# Substitutions in a minibinder against a TATA-box-binding protein-associated factor

Target sequence: MDQLRQPPELDFSSTYGLAERWRKWKQSMQLYLDLAMKAKSDEEKCSAFLYLIATEGREIFNTFNLDEQKLQNLIDAFDNYCKPKENITVKKSNENRNI

Starting binder sequence: SPNLTPAELAAAERERDALFREAMDLVLAAWDRPTRRIERRLRRVKRRLERLAALGVERDHLEKVIRSIDDQIADIRAAN

Predicted complex (target, then binder):
Amino acid sequence: MDQLRQPPELDFSSTYGLAERWRKWKQSMQLYLDLAMKAKSDEEKCSAFLYLIATEGREIFNTFNLDEQKLQNLIDAFDNYCKPKENITVKKSNENRNI
Amino acid sequence: SPNLTPAELAAAERERDALFREAMDLVLAAWDRPTRRIERRLRRVKRRLERLAALGVERDHLEKVIRSIDDQIADIRAAN
Repeated sequence: MDQLRQPPELDFSSTYGLAERWRKWKQSMQLYLDLAMKAKSDEEKCSAFLYLIATEGREIFNTFNLDEQKLQNLIDAFDNYCKPKENITVKKSNENRNI
Repeated sequence: SPNLTPAELAAAERERDALFREAMDLVLAAWDRPTRRIERRLRRVKRRLERLAALGVERDHLEKVIRSIDDQIADIRAAN
């Protein structure tokens, strides 16, 4: 296979702008897997994902305790980790209202 | 699978591979500079991939790739 450029490593050192950096990285990674690893198994794609997201991303992955390691589950877990966090107190107050 | 000769199929597959390389190069270039020029080039790549899919060259796979390219185009458009 001709060499395709790989997504750069994702920087997790700051939460500022992390959601946007992850969103862009995810899109690039999904395209890369679709182009370079079309015929590969889900397990092989997960291994590539974890390699490409680099050491800091793998350390974060180790905290997820996923029941099943599938590519979509990896993506969903990082979506949740990287998304802007709502104030939990505000969210619980809204849920306790008579709505 | 379509009525392509072996030579035509091989040429289509070479074009697909070249379009894949161009798509990845453009997506990565857009990280720091999401320009209208990159958007136009991605749209051209998309149209060429659509033609290959219509000929039956790995239609399901190319349609998935095309959806991913559409997401990238939308991001670039939103940045401009």

The target is TATA-box-binding protein-associated factor RNA polymerase I subunit B from Plakobranchus ocellatus, possibly a single domain of it. The site combines a helical stretch from Arg23 to Leu35 with loop residues Gln3 to Pro8 and Lys38.

The 80-residue binder starts with Phe20, Met24 and Val27 of helix 1 and Val65 of helix 3 against a hydrophobic patch around target Leu31 and Leu35. Polar residues, mostly on helix 3, meet target Arg23, Gln27, Asp34 and Lys38.

Every structure here, and every verdict on whether binding rises, falls or holds, comes from computation rather than measurement. Each step makes one substitution in the parent, the best design up to that point.

## Step 1: p.Ser68Val

The p.Ser68Val variant is predicted to bind far worse and is discarded. Binder Ser68, in helix 3, only grazes target Leu31 and Asp34, and with valine the complex cannot be modelled reliably. A branched side chain may crowd this spot, although no dependable contacts exist to confirm that.

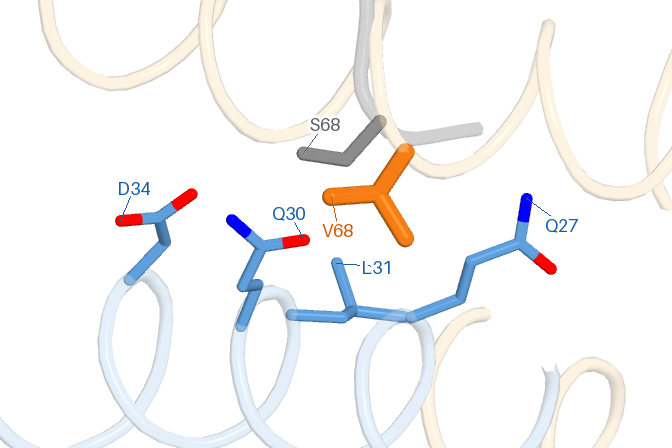
The p.Ser68Val variant laid onto the parent's pose near target Gln27, Gln30, Leu31 and Asp34, with the old side chain gray, the new one orange and target residues blue. Throughout, dashed lines are the polar contacts of just the one model drawn; the description keeps to bonds found in a majority of the models.

## Step 2: p.Arg21His

By the score, p.Arg21His is level with the parent, which stays. Like the arginine, binder His21 in helix 1 rests against target Leu4, and it adds packing with Met1 and a hydrogen bond to the Asp2 backbone. New contacts also form elsewhere, including a salt bridge from binder Asp25 to target Arg5, without apparent benefit.

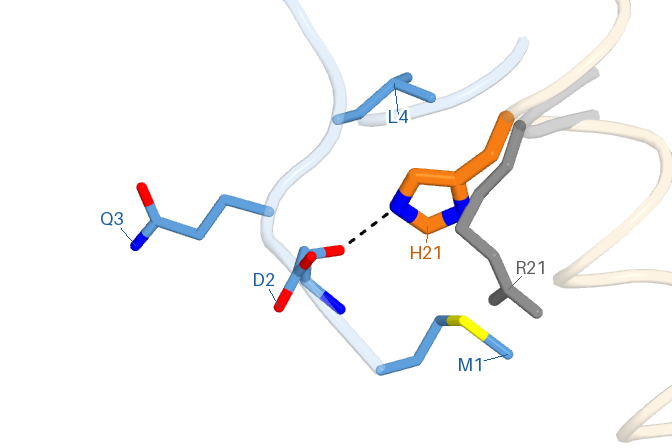
Close-up of p.Arg21His with target Met1, Asp2, Gln3 and Leu4.

## Step 3: p.Lys64Asn

Substitution p.Lys64Asn is expected neither to help nor to hurt, and is not kept. Binder Lys64, in helix 3, packs and forms a salt bridge with target Asp34, whereas the shorter, neutral asparagine holds no lasting contact. The ion pair therefore seems dispensable, perhaps because water competes for both charges.

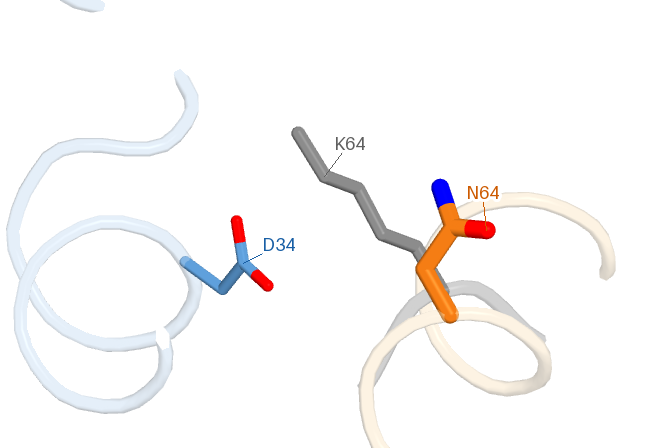
Close-up of p.Lys64Asn with target Asp34.

## Step 4: p.His61Phe

With p.His61Phe the design is inferior by the score, so histidine remains. Binder His61, in helix 3, hydrogen-bonds to the backbone of target Asp34 and lies against Lys38. Phenylalanine touches both but cannot make the bond, and binder Met24 loses contact with target Leu35. The larger ring may disturb the neighboring hydrophobic packing.

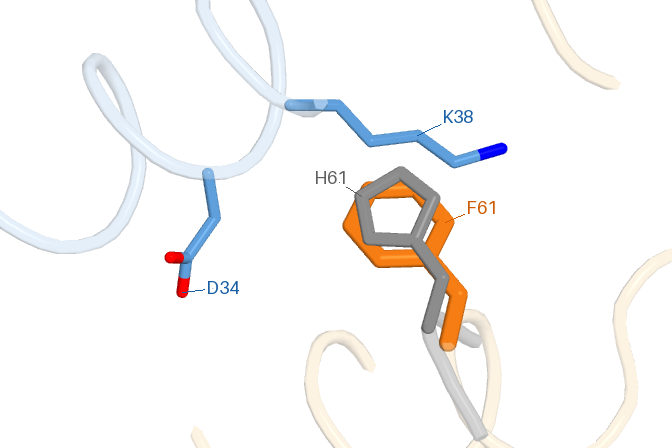
Close-up of p.His61Phe with target Asp34 and Lys38.

## Step 5: p.Asp71Arg

The p.Asp71Arg variant is predicted to bind better and becomes the parent. Both aspartate and arginine at this helix 3 position merely brush target Gln27, so direct contacts do not explain the gain. Elsewhere, binder Asp25 forms a salt bridge with target Arg5, and binder Gln72 hydrogen-bonds to the backbone of target Gln27. The charge reversal may act indirectly.

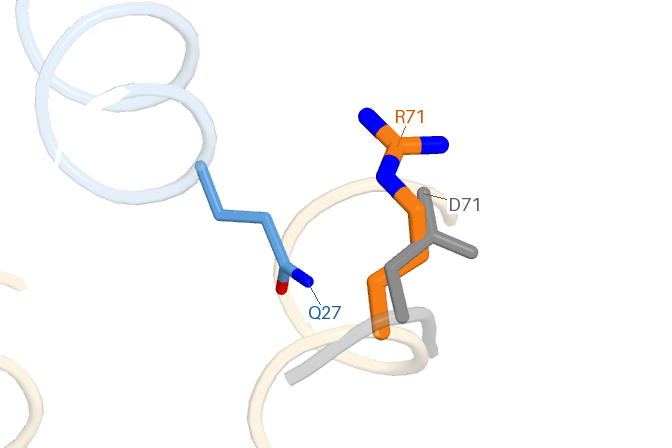
Close-up of p.Asp71Arg with target Gln27.

## Step 6: p.His61Ser

Substitution p.His61Ser is expected to hurt and is dropped. Binder Ser61 lacks the histidine's bond to the target Asp34 backbone and scarcely reaches Lys38. Binder Trp31 also loses its packing with target Ser28, and binder Gln72 its bond to target Gln27. Serine is probably too small to fill this position.

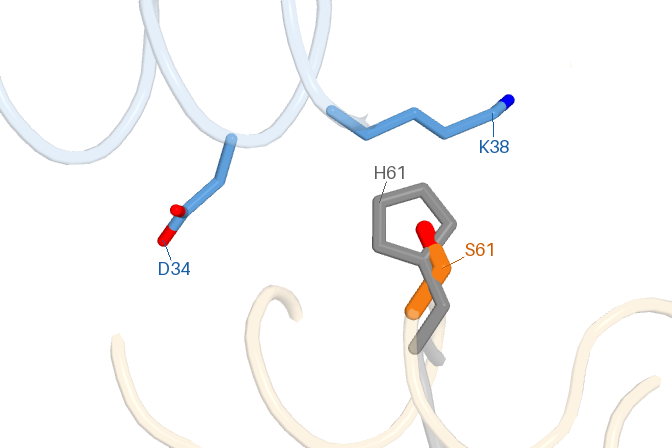
Close-up of p.His61Ser with target Asp34 and Lys38.

## Step 7: p.Asp75Glu

Predicted binding is about the same with p.Asp75Glu, and the parent stands. Either acid at this helix 3 position forms a salt bridge with target Arg23 and a hydrogen bond with Gln27, so the extra methylene appears to be accommodated. Binder Gln72 shifts its bond from the backbone of target Gln27 to the side chain.

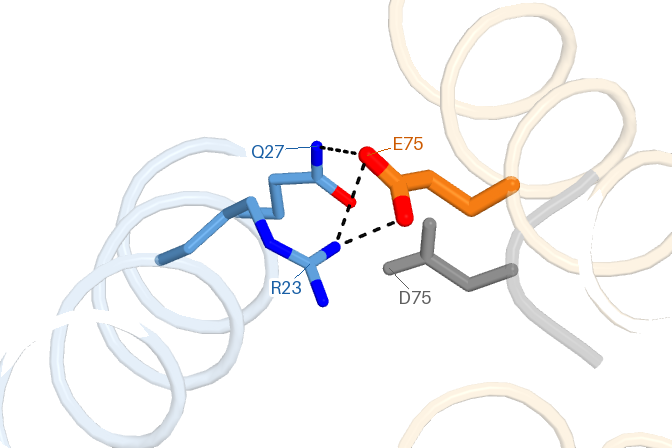
Close-up of p.Asp75Glu with target Arg23 and Gln27.

## Step 8: p.Met24Phe

The p.Met24Phe variant is far inferior by the score and is set aside. Binder Met24, in helix 1, nestles among target Pro7, Ser28, Leu31, Tyr32 and Leu35. Phenylalanine gives up Ser28 and reaches Leu4 and Arg5, while binder Trp31 and Gln72 lose their holds on target Ser28 and Gln27, respectively. The rigid ring plausibly displaces the binder from the target helix.

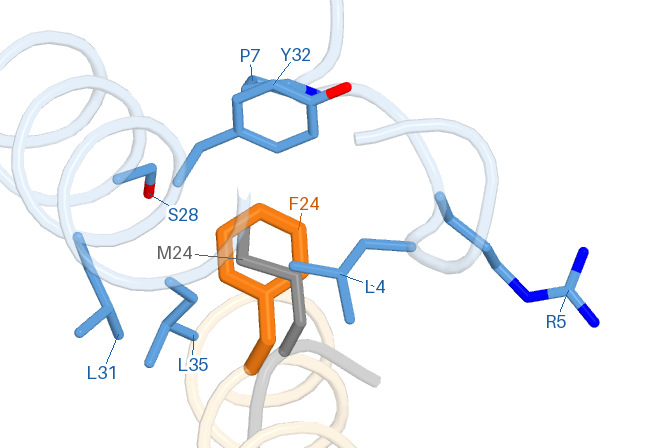
Close-up of p.Met24Phe with target Leu4, Arg5, Pro7, Ser28, Leu31, Tyr32 and Leu35.

## Step 9: p.Met24Leu

Substitution p.Met24Leu is expected to hurt severely, so methionine stays. Of the methionine's partners, binder Leu24 retains only target Leu31. Contacts from binder Asp17 to target Met1 and from binder Gln72 to target Gln27 also disappear. Together with the phenylalanine result, this suggests that the pocket needs a long, flexible, unbranched side chain, and that hydrophobicity alone is insufficient.

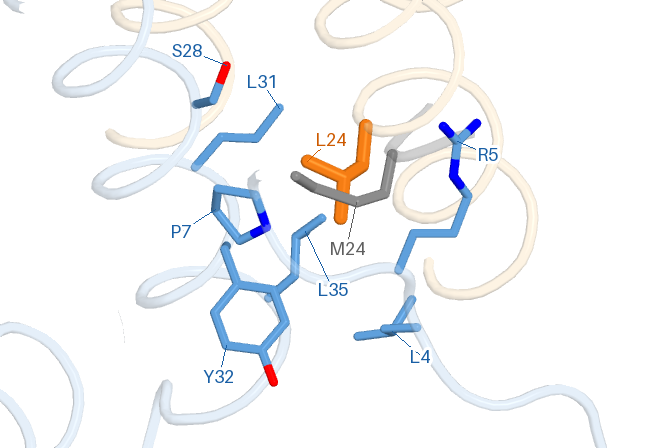
Close-up of p.Met24Leu with target Leu4, Arg5, Pro7, Ser28, Leu31, Tyr32 and Leu35.

## Step 10: p.Lys64His

The score does not separate p.Lys64His from the parent, which is retained. Binder His64 still packs against target Asp34, with a hydrogen bond replacing the salt bridge. As with asparagine, a positive charge appears unnecessary here.

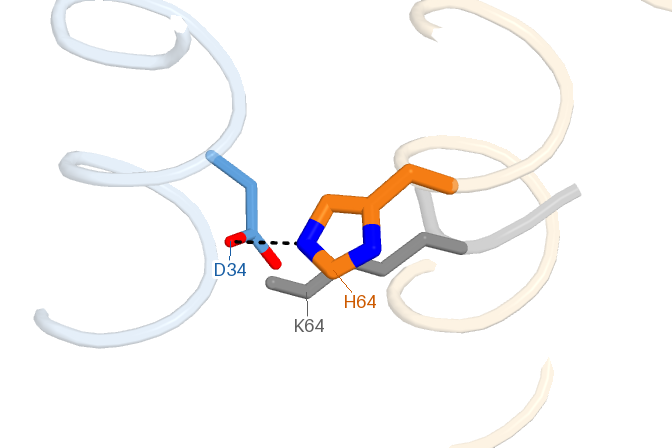
Close-up of p.Lys64His with target Asp34.

## Step 11: p.Leu28Asp

The p.Leu28Asp variant is predicted to bind about as well as the parent and is not adopted. Binder Asp28, in helix 1, keeps the leucine's packing with target Arg5 and adds a salt bridge. However, binder Val27 parts from target Leu31, and binder Trp31 from target Ser28. These losses may offset the new ion pair.

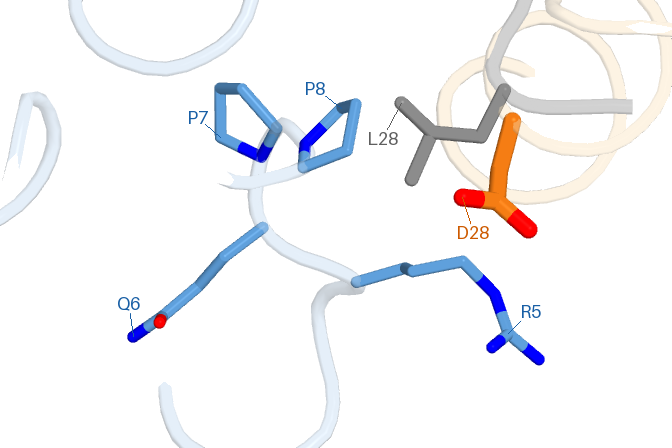
Close-up of p.Leu28Asp with target Arg5, Gln6, Pro7 and Pro8.

## Step 12: p.Ala23Leu

Substitution p.Ala23Leu is expected to help and is carried forward. Binder Ala23, in helix 1, has no persistent target contact, whereas leucine reaches target Leu31, probably extending the buried hydrophobic surface. Binder Gln72 moves its bond from the backbone to the side chain of target Gln27. The gain comes even though binder Asp25 loses its salt bridge with target Arg5 and binder Trp31 its packing with target Ser28.

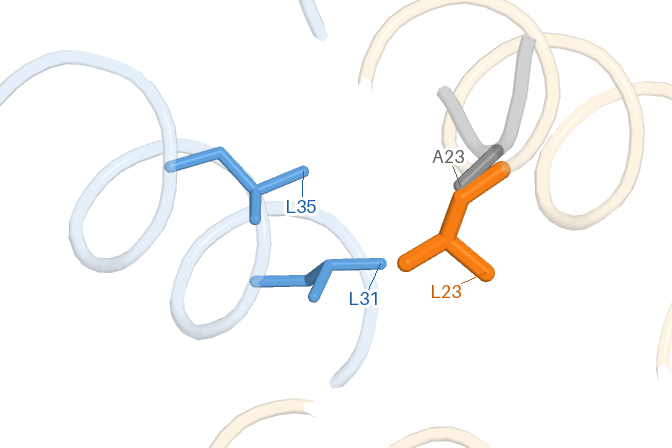
Close-up of p.Ala23Leu with target Leu31 and Leu35.

## Step 13: p.Trp31Asn

The p.Trp31Asn variant is superior by the score and takes over as parent. Binder Trp31, in helix 1, packs against target Pro8, Lys24 and Trp25 and hydrogen-bonds to Ser28. Asparagine engages only target Lys24, through packing and a backbone hydrogen bond. This smaller footprint does not itself explain the gain, though a compact polar residue may fit more easily than the bulky indole.

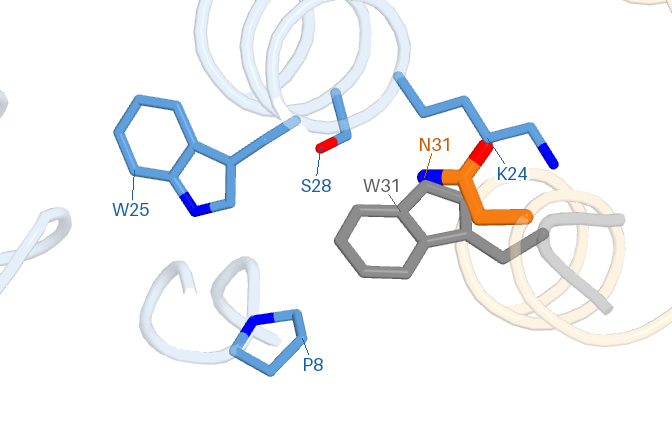
Close-up of p.Trp31Asn with target Pro8, Lys24, Trp25 and Ser28.

## Step 14: p.Glu58Gln

With p.Glu58Gln the design is predicted to bind far worse, and glutamate stays. Binder Glu58 lies in a loop and, although paired with target Lys38 in the starting design, now hardly contacts it. The glutamine variant yields no trustworthy bound arrangement. So faint a contact cannot account for so large a drop.

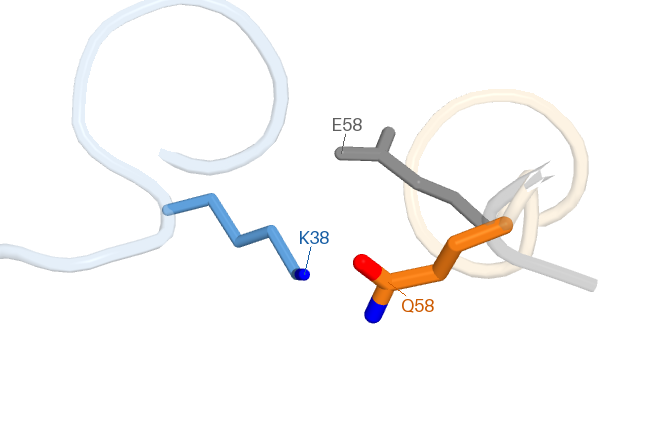
The p.Glu58Gln variant laid onto the parent's pose near target Lys38.

## Step 15: p.Phe20Met

By the score, p.Phe20Met is inferior, and it is not kept. Binder Met20, in helix 1, preserves the contact with target Leu35 and adds Met1, while binder Met24 picks up target Arg5. The aromatic ring may cover Leu35 more effectively, with contacts at the presumably mobile target terminus offering little compensation.

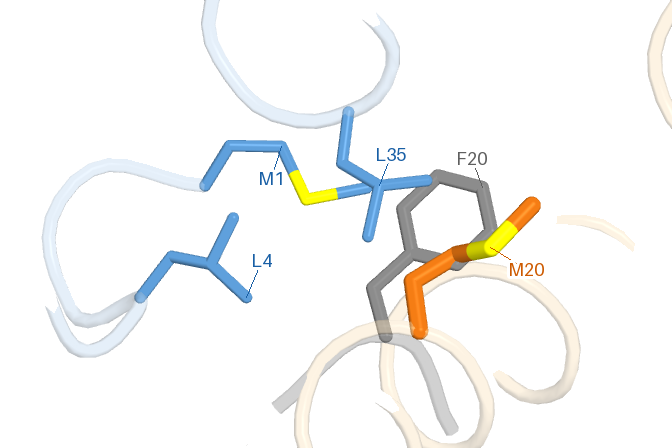
Close-up of p.Phe20Met with target Met1, Leu4 and Leu35.

## Step 16: p.His61Leu

Substitution p.His61Leu is expected to make little difference, leaving the parent in place. Binder Leu61 packs against target Asp34 and Lys38 without the histidine's backbone hydrogen bond, so that bond seems inessential. Medium size may matter more, given the results for serine and phenylalanine, although those arose in earlier parents.

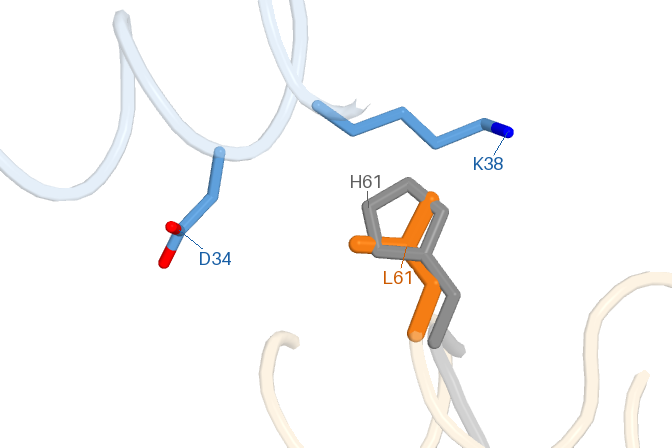
Close-up of p.His61Leu with target Asp34 and Lys38.

## Step 17: p.Glu58Trp

The p.Glu58Trp variant ties roughly with the parent by the score and is passed over. Binder Trp58 loses even the glutamate's faint contact with target Lys38 and finds no stable partner. Since tryptophan is also uncharged, loss of charge alone cannot explain the glutamine result.

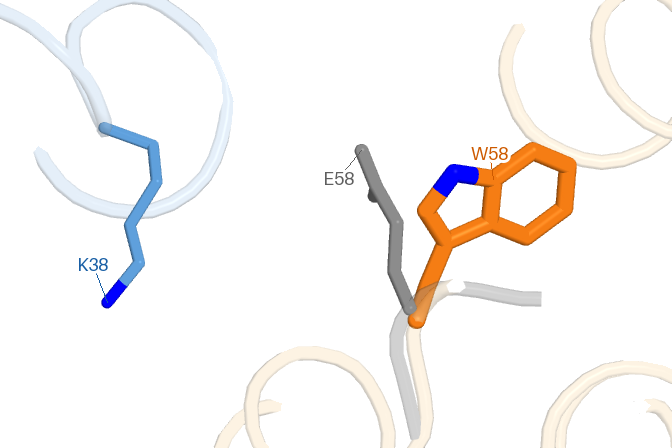
Close-up of p.Glu58Trp with target Lys38.

## Step 18: p.Glu58Asp

For p.Glu58Asp, binding is predicted to be essentially unchanged, and the parent is retained. Binder Asp58 forms a salt bridge with target Lys38, which the glutamate only skims. Like the ion pair at binder position 64, this one seems to contribute little.

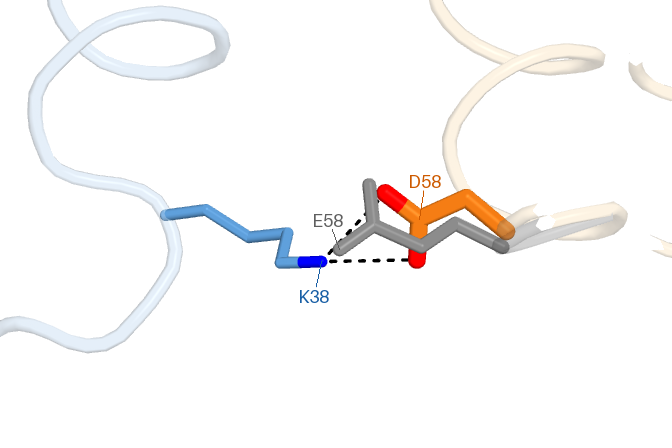
Close-up of p.Glu58Asp with target Lys38.

## Final design

The best design carries p.Ala23Leu, p.Trp31Asn and p.Asp71Arg. It is predicted to bind far better than the starting design, with a confidently modelled interface in which binder Asp25 again pairs with target Arg5.

Final binder sequence: SPNLTPAELAAAERERDALFRELMDLVLAANDRPTRRIERRLRRVKRRLERLAALGVERDHLEKVIRSIDRQIADIRAAN

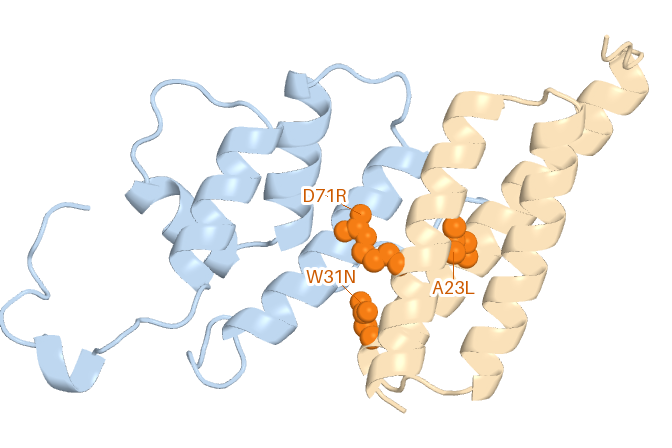
The whole final complex, with the target pale blue, the binder pale orange and the side chains that differ from the start as orange spheres.

## What the predictions favor

The predictions favor close hydrophobic packing over target Leu31, Tyr32 and Leu35. On the binder, this means flexible methionine at 24, phenylalanine at 20 and leucine at 23, accompanied by Val27 and Val65, which are not varied here.

Around that core, they favor asparagine over tryptophan at binder position 31, beside target Lys24, and arginine over aspartate at 71. Position 61 suits medium-sized histidine or leucine against target Asp34 and Lys38, and either acid at 75 pairs with target Arg23 and Gln27. Binder positions 21, 28 and 64 tolerate the alternatives tried, and salt bridges added at 28 or 58 bring no predicted gain.

The substitutions to avoid are phenylalanine or leucine at binder position 24, valine at 68 and, for unexplained reasons, glutamine at 58. Serine or phenylalanine at 61 and methionine at 20 carry smaller but clear predicted costs.